Refining a minibinder against a sigma-70 region 2 domain

The starting design is a 75-residue minibinder that lays two helices against an RNA polymerase sigma-70 region 2 domain-containing protein from an unclassified Asticcacaulis.

Target sequence: MPAIRLETDIATAKSSGRSVDALDILIARVAAGERPALTAIYHLMAGKMLALLLDVTPDRAAAEGVITATFVAIWRRAEDFQTFPGTASDWLFSILRDEAVTALGSLDALLPAHPRLRH

Starting binder: KKKKIWDKIVGKIIAKALKKLKKIRKKLKKKRKKKKKKKGKDDEAQELLEEFNLLYLAIMDVIDEIEELEALLEE

Predicted complex (target, then binder):
């Protein structure tokens, strides 16, 4: 329920004709079956994705599992981006969120995991 | 509904790939101990790059297996 305005803002930005960027092009190429485009998305995004996951879980193996599921889903669902009402980045992170929830439960429920004692 | 069964199959393929990745990481950790105890930021960055490359290869293995299965099930 608090996300209603965020979803509206994303849809408004998309409909206002924001420029197509490199991620938009890469996702379209993934939908066309081009493996090098998926490789490019991985190199651009996997580090950021891993960093975000390690903020919610100290279990690196679990975080890597989420990354794996995310890129499999990107490969299989890239055509869905054409009707997605947000940016390419929004779409990529929406998939990450879905896979994190599936594997780790709610992201909000996992945020209290603090690894500071492990350092 | 059919997506539910597909999700199970994909999940099993992913779990297998991650188990293989874990074994490879153990092998590399053992190799690093034997090679030398080097503690530098350049060495840490190199190890991180290796880990990212290994993860990418596991992802590609999963995608390959899924595509083979899809080809067998294509209508």
């Amino acid at each position: 329920m608090p996300a209603i305005r965020l979803e509206t803002d994303i849809a408004t930005a998309k409909s206002s004709g924001r420029s197509v960027d490199a991620l938009d092009i890469l996702i379209a190429r993934v939908a066309a079956g081009e493996r090098p485009a998926l490789t490019a998305i991985y190199h651009l995004m996997a580090g950021k994705m891993l960093a975000l996951l390690l903020d919610v879980t100290p279990d690196r193996a679990a975080a890597e599992g989420v990354i794996t599921a995310t890129f499999v889903a990107i490969w299989r669902r890239a055509e869905d981006f054409q009707t997605f009402p947000g940016t390419a980045s929004d779409w990529l992170f929406s998939i990450l969120r879905d896979e994190a929830v599936t594997a780790l439960g709610s992201l909000d429920a996992l945020l209290p995991a603090h690894p500071r004692l492990r350092h | 509904k059919k997506k539910k069964i597909w999700d199970k199959i994909v999940g099993k393929i992913i779990a297998k790939a991650l188990k293989k990745l874990k074994k490879i990481r153990k092998k590399l950790k053992k190799k690093r101990k034997k090679k030398k105890k080097k503690k530098g930021k350049d060495d840490e960055a190199q190890e991180l790059l290796e880990e990212f490359n290994l993860l990418y290869l596991a992802i590609m293995d999963v995608i390959d297996e899924i595509e083979e299965l899809e080809a067998l099930l294509e209508e």

The binder's second helix makes most of the contacts. Its Phe52, Leu55, Tyr56, Ile59 and Ile63 cover a surface running from the target's Ala46 past Tyr42 to Trp75, while its acidic residues pair with the target's Arg35 and Arg76. The first helix adds Ile14 and Leu18, which rest along the target's helix between Gly65 and Ala69. All structures and effects of substitutions described here are computed, not measured.

Round 1 changes leucine 18 to lysine, leucine 55 to phenylalanine and glutamate 67 to histidine. On the target, Leu18 touches Gly65, Leu55 touches Glu64 and Ile67, and the glutamate bonds to Arg35 and Trp75. Modeled together, these appear to impair binding severely. The binder has no reliable placement, so there are no new contacts to explain the loss.

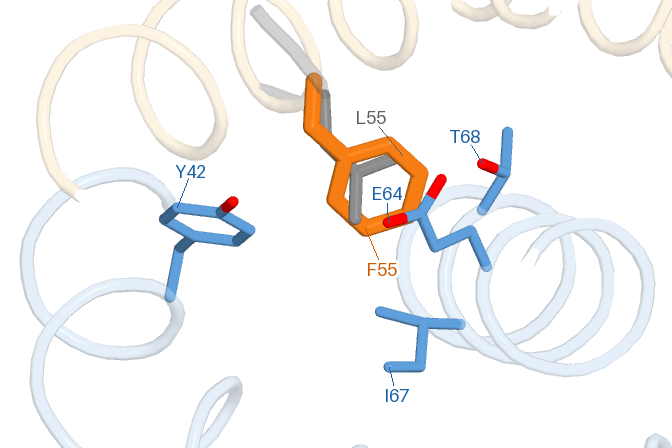
Leucine 55 to phenylalanine, with the old side chain gray, the new one orange and the target's Tyr42, Glu64, Ile67 and Thr68 blue. The close-ups each come from a single predicted structure, whose polar contacts are dashed; the description keeps to bonds found in a majority of the models.

Round 2 changes leucine 48 to tyrosine, phenylalanine 52 to methionine and valine 62 to asparagine. Leu48 grazes the target's Arg60, Phe52 covers its Ala46, Gly47 and Leu50, and Val62 meets its Val72. The change is predicted to hurt binding. Met52 keeps a backbone hydrogen bond to the target's Tyr42 but packs only against Ala46, and Tyr48 and Asn62 make glancing contacts. Putting a polar amide beside a valine may contribute.

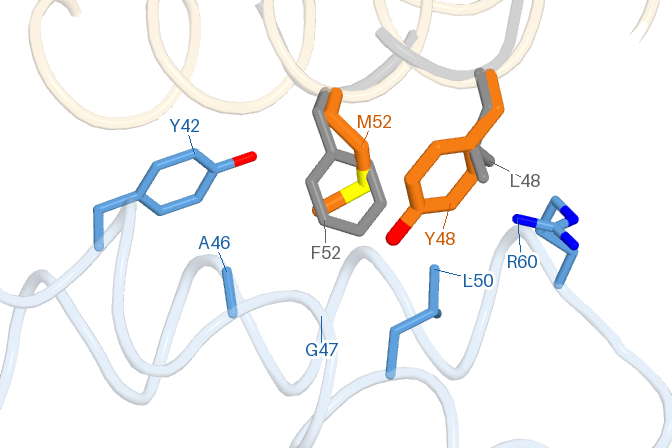
Phenylalanine 52 to methionine and leucine 48 to tyrosine, near the target's Tyr42, Ala46, Leu50 and Arg60.

Round 3 changes leucine 21, which brushes the target's Glu64, to isoleucine, and isoleucine 63, which rests on its Trp75, to valine. The variant shows a predicted affinity loss. Ile21 makes no lasting contact and Val63 still meets the tryptophan, so the contacts offer little explanation.

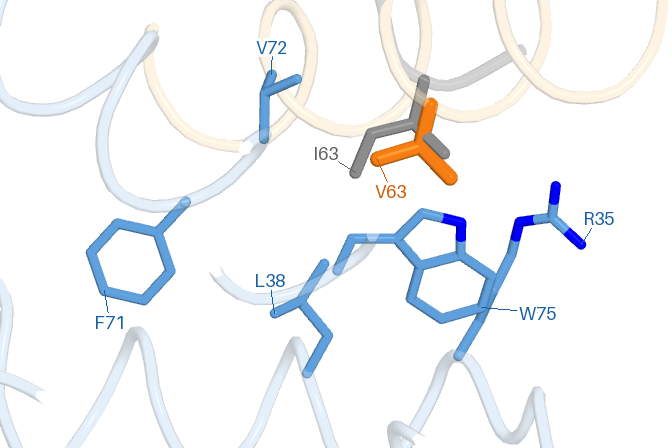
Isoleucine 63 to valine, near the target's Arg35, Val72 and Trp75.

Round 4 changes arginine 25 to glutamine and phenylalanine 52 to methionine. Arg25 forms a salt bridge with the target's Glu64 but lies near its positive Arg60, while Phe52 covers its Ala46, Gly47 and Leu50. According to the structural model, the pair greatly increases binding, and this becomes the best design so far. Gln25 hydrogen-bonds to the target's Glu64, Met52 packs against its Ala46, and the binder's Tyr56 gains a backbone hydrogen bond to Tyr42. A neutral amide plausibly keeps the glutamate as a partner without repelling the arginine. Met52 also appeared in a losing round, however, and neither substitution is tested alone.

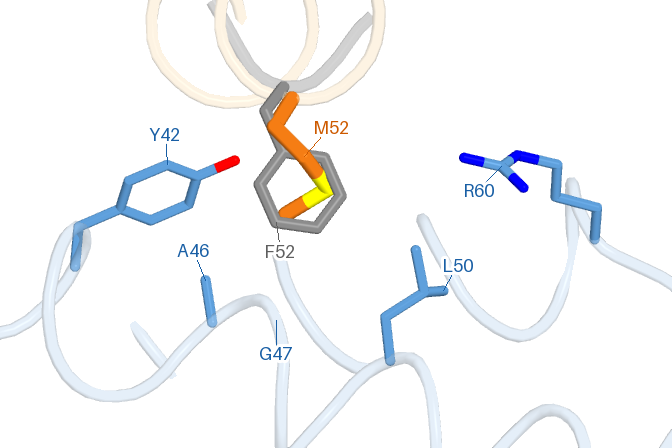
Phenylalanine 52 to methionine, near the target's Tyr42, Ala46, Gly47 and Leu50.

Round 5 changes tryptophan 6, which lies against the target's Arg76, to methionine, and leucine 48, which grazes its Arg60, to aspartate. Our model suggests that this enhances recognition of the target, and both are carried forward. Met6 only brushes the arginine and Asp48 has no stable partner, but the binder's Asp7 now forms a salt bridge with the target's Arg76. Removing the bulky ring may make room for that pairing.

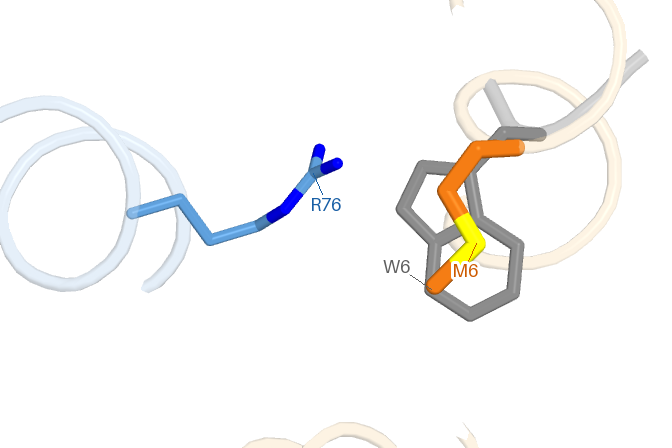
Tryptophan 6 to methionine, beside the target's Arg76.

Round 6 changes leucine 18, over the target's Gly65, to tyrosine, and leucine 55, against its Glu64 and Ile67, to serine. Predicted affinity stands far below that of the best design so far. Tyr18 reaches the target's Ala61 and hydrogen-bonds to the backbone of its Ala62, but Ser55 hardly meets the surface, and the backbone bond from the binder's Tyr56 disappears. New contacts at the edge probably cannot repay lost packing in the middle.

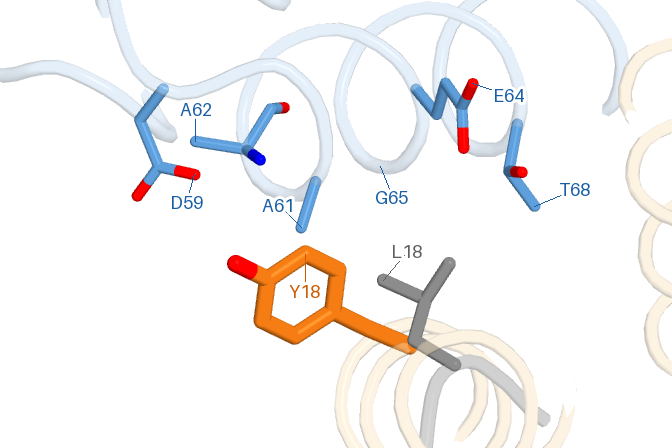
Leucine 18 to tyrosine, near the target's Ala61, Ala62 and Gly65.

Round 7 changes leucine 21 and isoleucine 63 to alanine. The first skims the target's Glu64, and the second now touches its Arg35 and Trp75. In the model, this appears to impair binding sharply. Ala21 makes no steady contact, Ala63 reaches only the tryptophan, and the binder's Gln25 loses its hydrogen bond, as does the backbone link at Tyr56. Shortening two hydrophobic side chains may loosen the whole fit.

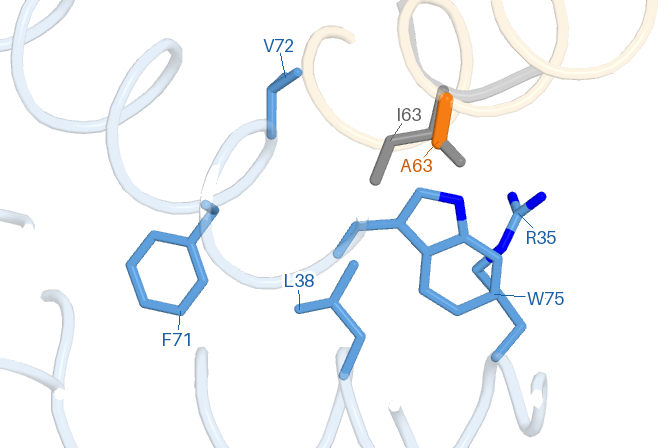
Isoleucine 63 to alanine, near the target's Arg35, Val72 and Trp75.

Round 8 changes leucine 18, on the target's Gly65, to isoleucine, and isoleucine 63, against its Arg35 and Trp75, to tyrosine. The change hurts predicted binding. Ile18 spreads to the target's Ala61 and Glu64, and Tyr63 keeps both partners, but the binder's Glu67 loses its hydrogen bond to Trp75. The larger ring may crowd its neighbors.

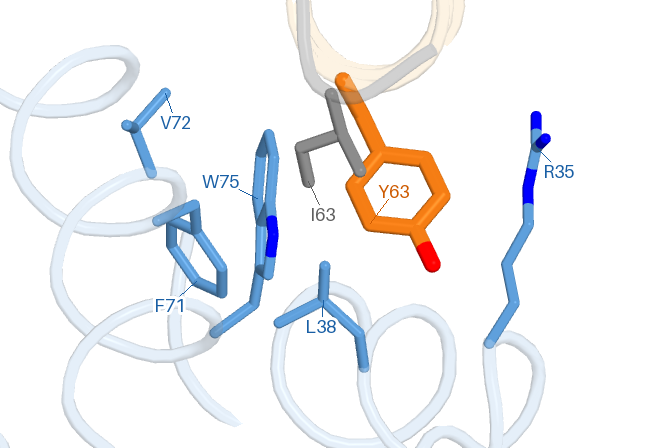
Isoleucine 63 to tyrosine, near the target's Arg35, Leu38 and Trp75.

Round 9 changes leucine 55 to alanine and glutamate 67 to threonine. The leucine meets the target's Glu64 and Ile67, and the glutamate packs against and hydrogen-bonds to its Trp75. The result is a large predicted affinity loss. Both replacements make only faint contact, which suggests that they are too short to span the interface.

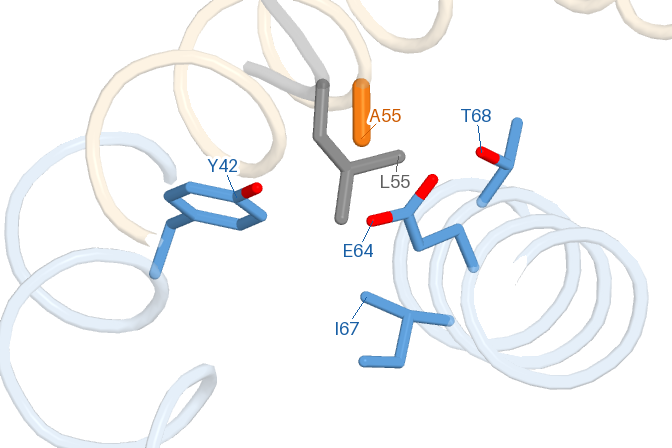
Leucine 55 to alanine, near the target's Tyr42, Glu64, Ile67 and Thr68.

Round 10 changes isoleucine 14 to asparagine, glutamine 25 to lysine and leucine 55 to phenylalanine. On the target, Ile14 covers Thr68, Ala69 and Val72, Gln25 bonds to Glu64, and Leu55 lies against Glu64 and Ile67. According to the structural model, binding decreases greatly. Asn14 only skims its patch, and Lys25 bridges to the target's Glu64 while returning a positive charge near Arg60. Phe55 keeps the leucine's partners and adds the target's Tyr42. Lost packing and renewed repulsion could both contribute.

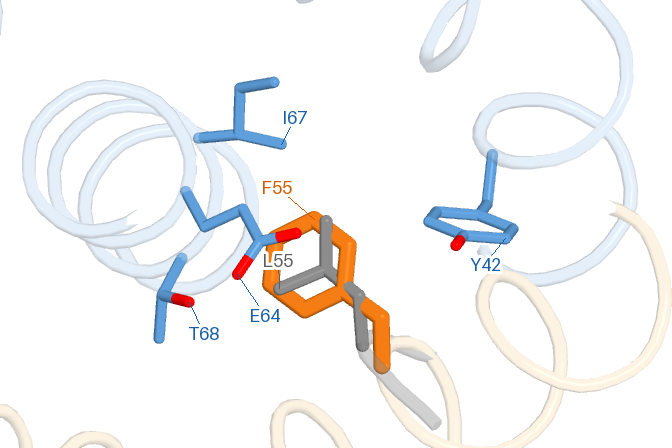
Leucine 55 to phenylalanine, near the target's Tyr42, Glu64, Ile67 and Thr68.

Round 11 changes glutamate 51 to methionine and methionine 52 to leucine. Glu51 sits near the target's similarly charged Glu64, while Met52 touches its Ala46 and makes the backbone bond to its Tyr42. Our model suggests that this strongly hinders recognition. Met51 packs against the target's Leu50 and Glu64, and Leu52 keeps the old contacts. The contacts do not explain this loss, which comes despite removing an apparent repulsion.

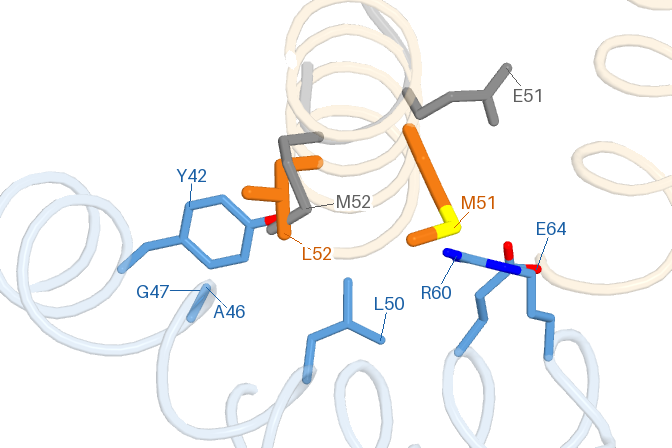
Methionine 52 to leucine and glutamate 51 to methionine, near the target's Tyr42, Ala46, Leu50 and Glu64.

Round 12 changes valine 10 to threonine, lysine 22 to phenylalanine and leucine 55 to lysine. Val10 grazes the target's Val72 and Arg76, Lys22 grazes its Ala61, and Leu55 rests on its Glu64 and Ile67. Computed affinity falls far below that of the best design so far. Thr10 loses touch and Phe22 settles on the alanine. Lys55 forms a salt bridge with the target's Glu64, but gives up Ile67 and lies near Arg60. A charge seems a poor exchange for hydrophobic packing here.

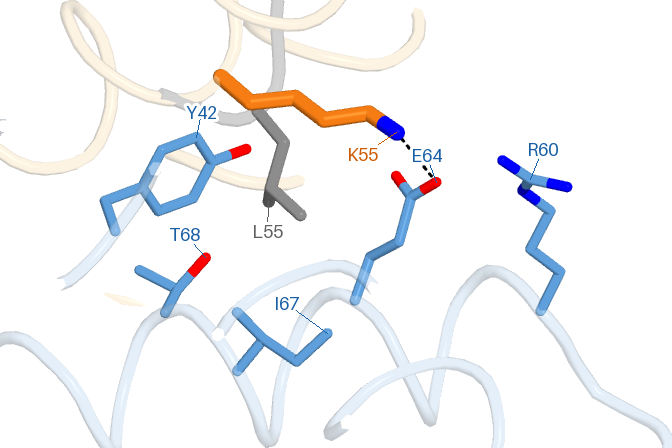
Leucine 55 to lysine, near the target's Arg60, Glu64 and Ile67.

Round 13 changes isoleucine 14, on the target's Thr68, Ala69 and Val72, to leucine, and isoleucine 63, on its Arg35 and Trp75, to arginine. The modeled pair appears to impair binding badly. No dependable complex emerges. An arginine beside the target's Arg35 could be repelled, though there are no contacts to confirm it.

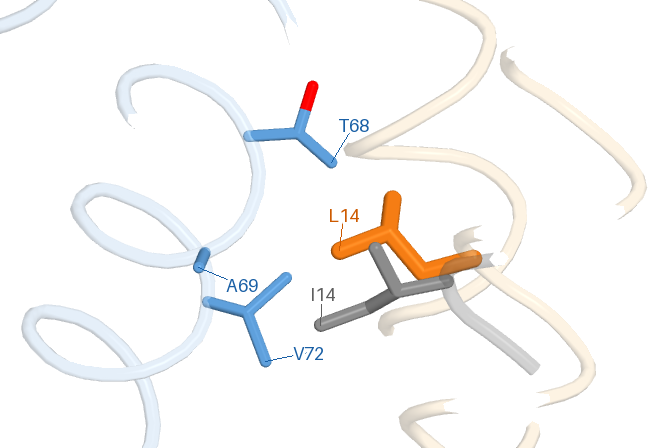
Isoleucine 14 to leucine, laid onto the earlier design's pose beside the target's Thr68, Ala69 and Val72.

Round 14 changes lysine 1 to serine, lysine 4 to alanine and alanine 17 to glycine. None of these residues has a steady contact with the target. The change is predicted to help binding, and all three are carried forward. The replacements make no lasting contact either, but the binder's Leu18, Leu55 and Met60 gain the target's Thr68, Tyr42 and Arg35, respectively, while two other packing contacts fade. The effect is presumably indirect, perhaps through a shift of the first helix or its reduced positive charge.

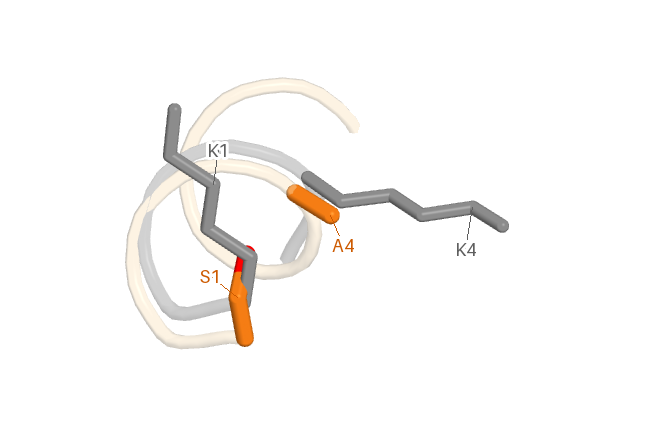
Lysine 1 to serine and lysine 4 to alanine, with no target residue close enough to be drawn.

Round 15 changes leucine 57 to glutamate, glutamate 67 to aspartate and leucine 69 to alanine. Neither leucine engages the target, while Glu67 bonds to its Arg35 and Trp75. Predicted affinity is about the same, and the substitutions are not kept. The other two positions stay out of contact, and Asp67 retains both the salt bridge and the hydrogen bond without packing against the tryptophan. The acidic group seems to matter more than the chain's length.

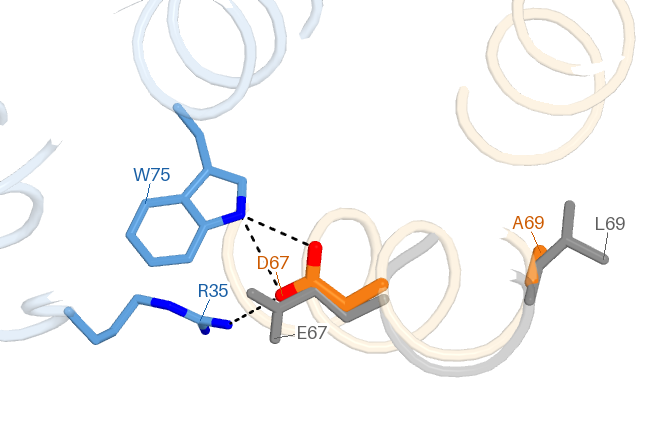
Glutamate 67 to aspartate and leucine 69 to alanine, with the target's Arg35 and Trp75.

Round 16 changes asparagine 53, which has no steady partner, to glutamate, and isoleucine 63, now touching the target's Arg35, Val72 and Trp75, to valine. According to the structural model, binding is essentially unaffected, and the best design so far stays. Glu53 remains unengaged, and Val63 gives up only the target's Val72. Valine therefore seems tolerable, hinting that the loss in round 3 came from position 21 or the different surrounding sequence.

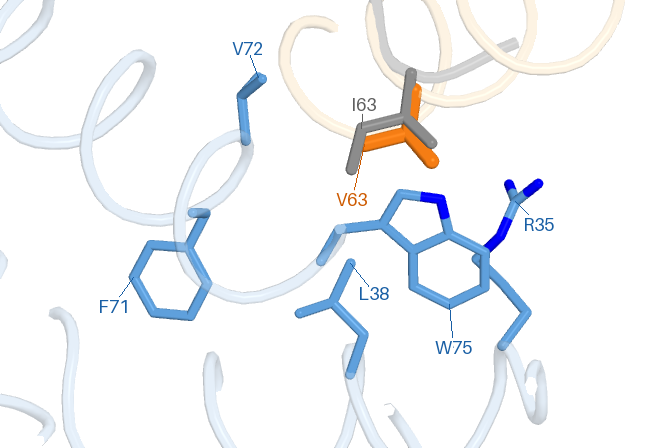
Isoleucine 63 to valine, near the target's Arg35, Val72 and Trp75.

Round 17 changes methionine 52 to valine, isoleucine 63 to glutamine and glutamate 67 to lysine. On the target, Met52 meets Tyr42 and Ala46, Ile63 meets Arg35, Val72 and Trp75, and Glu67 bonds to Arg35 and Trp75. Our model suggests that recognition is severely hindered. The binder cannot be placed with confidence. Reversing a charge that paired with the target's Arg35 is one plausible cause.

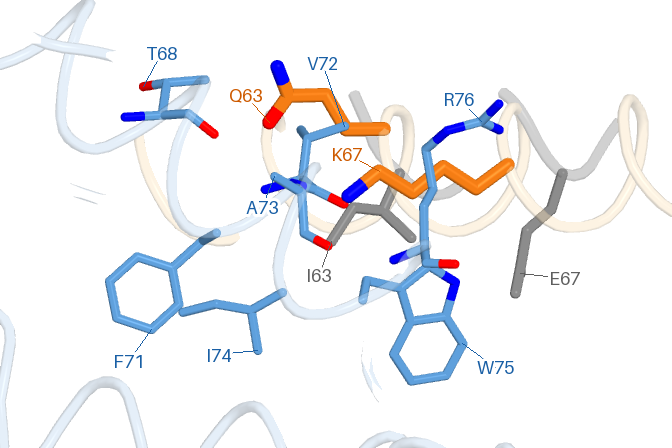
Isoleucine 63 to glutamine and glutamate 67 to lysine, laid onto the earlier design's pose near the target's Val72, Trp75 and Arg76.

Round 18 changes isoleucine 14, on the target's Ala69 and Val72, to serine, and lysine 22, which brushes its Ala61, to leucine. Predicted affinity stands below that of the best design so far. Leu22 packs against the alanine, but Ser14 makes only light contact, and the binder's Ile66 loses the target's Val72. Serine probably covers this nonpolar patch poorly.

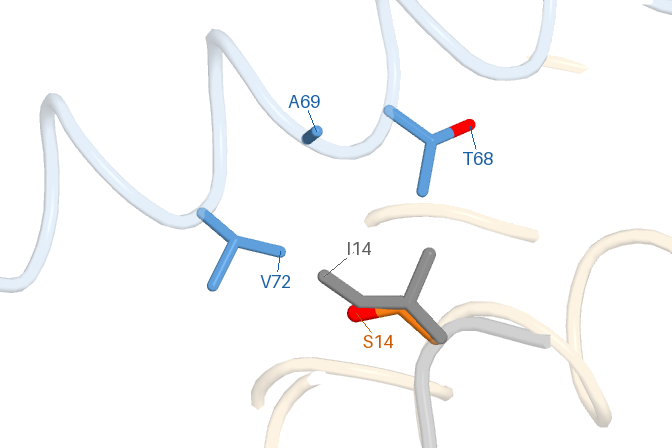
Isoleucine 14 to serine, near the target's Thr68, Ala69 and Val72.

The best design overall is the one from round 14, carrying Ser1, Ala4, Met6, Gly17, Gln25, Asp48 and Met52. Its interface is modeled confidently, and it is predicted to bind far better than the starting design.

Final binder: SKKAIMDKIVGKIIAKGLKKLKKIQKKLKKKRKKKKKKKGKDDEAQEDLEEMNLLYLAIMDVIDEIEELEALLEE

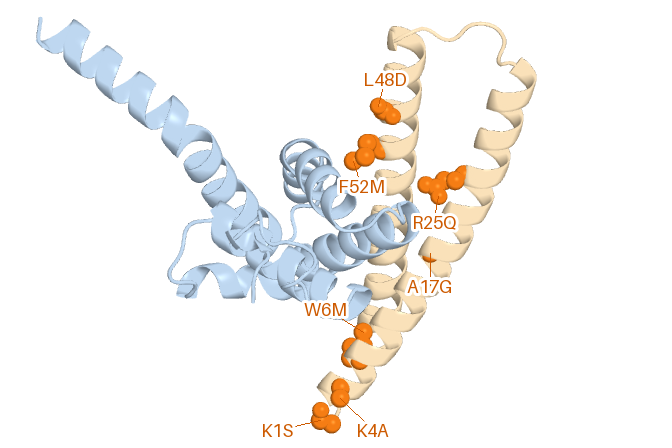
The final complex, with the target pale blue, the binder pale orange and the side chains that differ from the start as orange spheres.

For this target, the predictions favor a hydrophobic strip of medium-sized side chains bordered by polar partners. The binder's Leu55 sits against the target's Tyr42, Glu64 and Ile67, and every variant replacing it fares far worse, though always alongside other substitutions. Its neighbors Tyr56 and Ile59, never varied, also cover the target's Tyr42. Isoleucine or valine suits binder position 63 beside the target's Trp75, methionine serves at 52, and Ile14 and Leu18 are best kept against the target's helix from Gly65 to Val72.

Around that strip, the predictions favor an acid at binder position 67, which joins Asp64 in pairing with the target's Arg35, while Glu70 pairs with its Arg76. A neutral hydrogen-bonding residue suits binder position 25, where the target's Glu64 and Arg60 lie close together. They disfavor positive charges near the target's Arg35 or Arg60, very small or polar side chains in the strip, and aromatic replacements at binder positions 18, 55 and 63, even when these add contacts.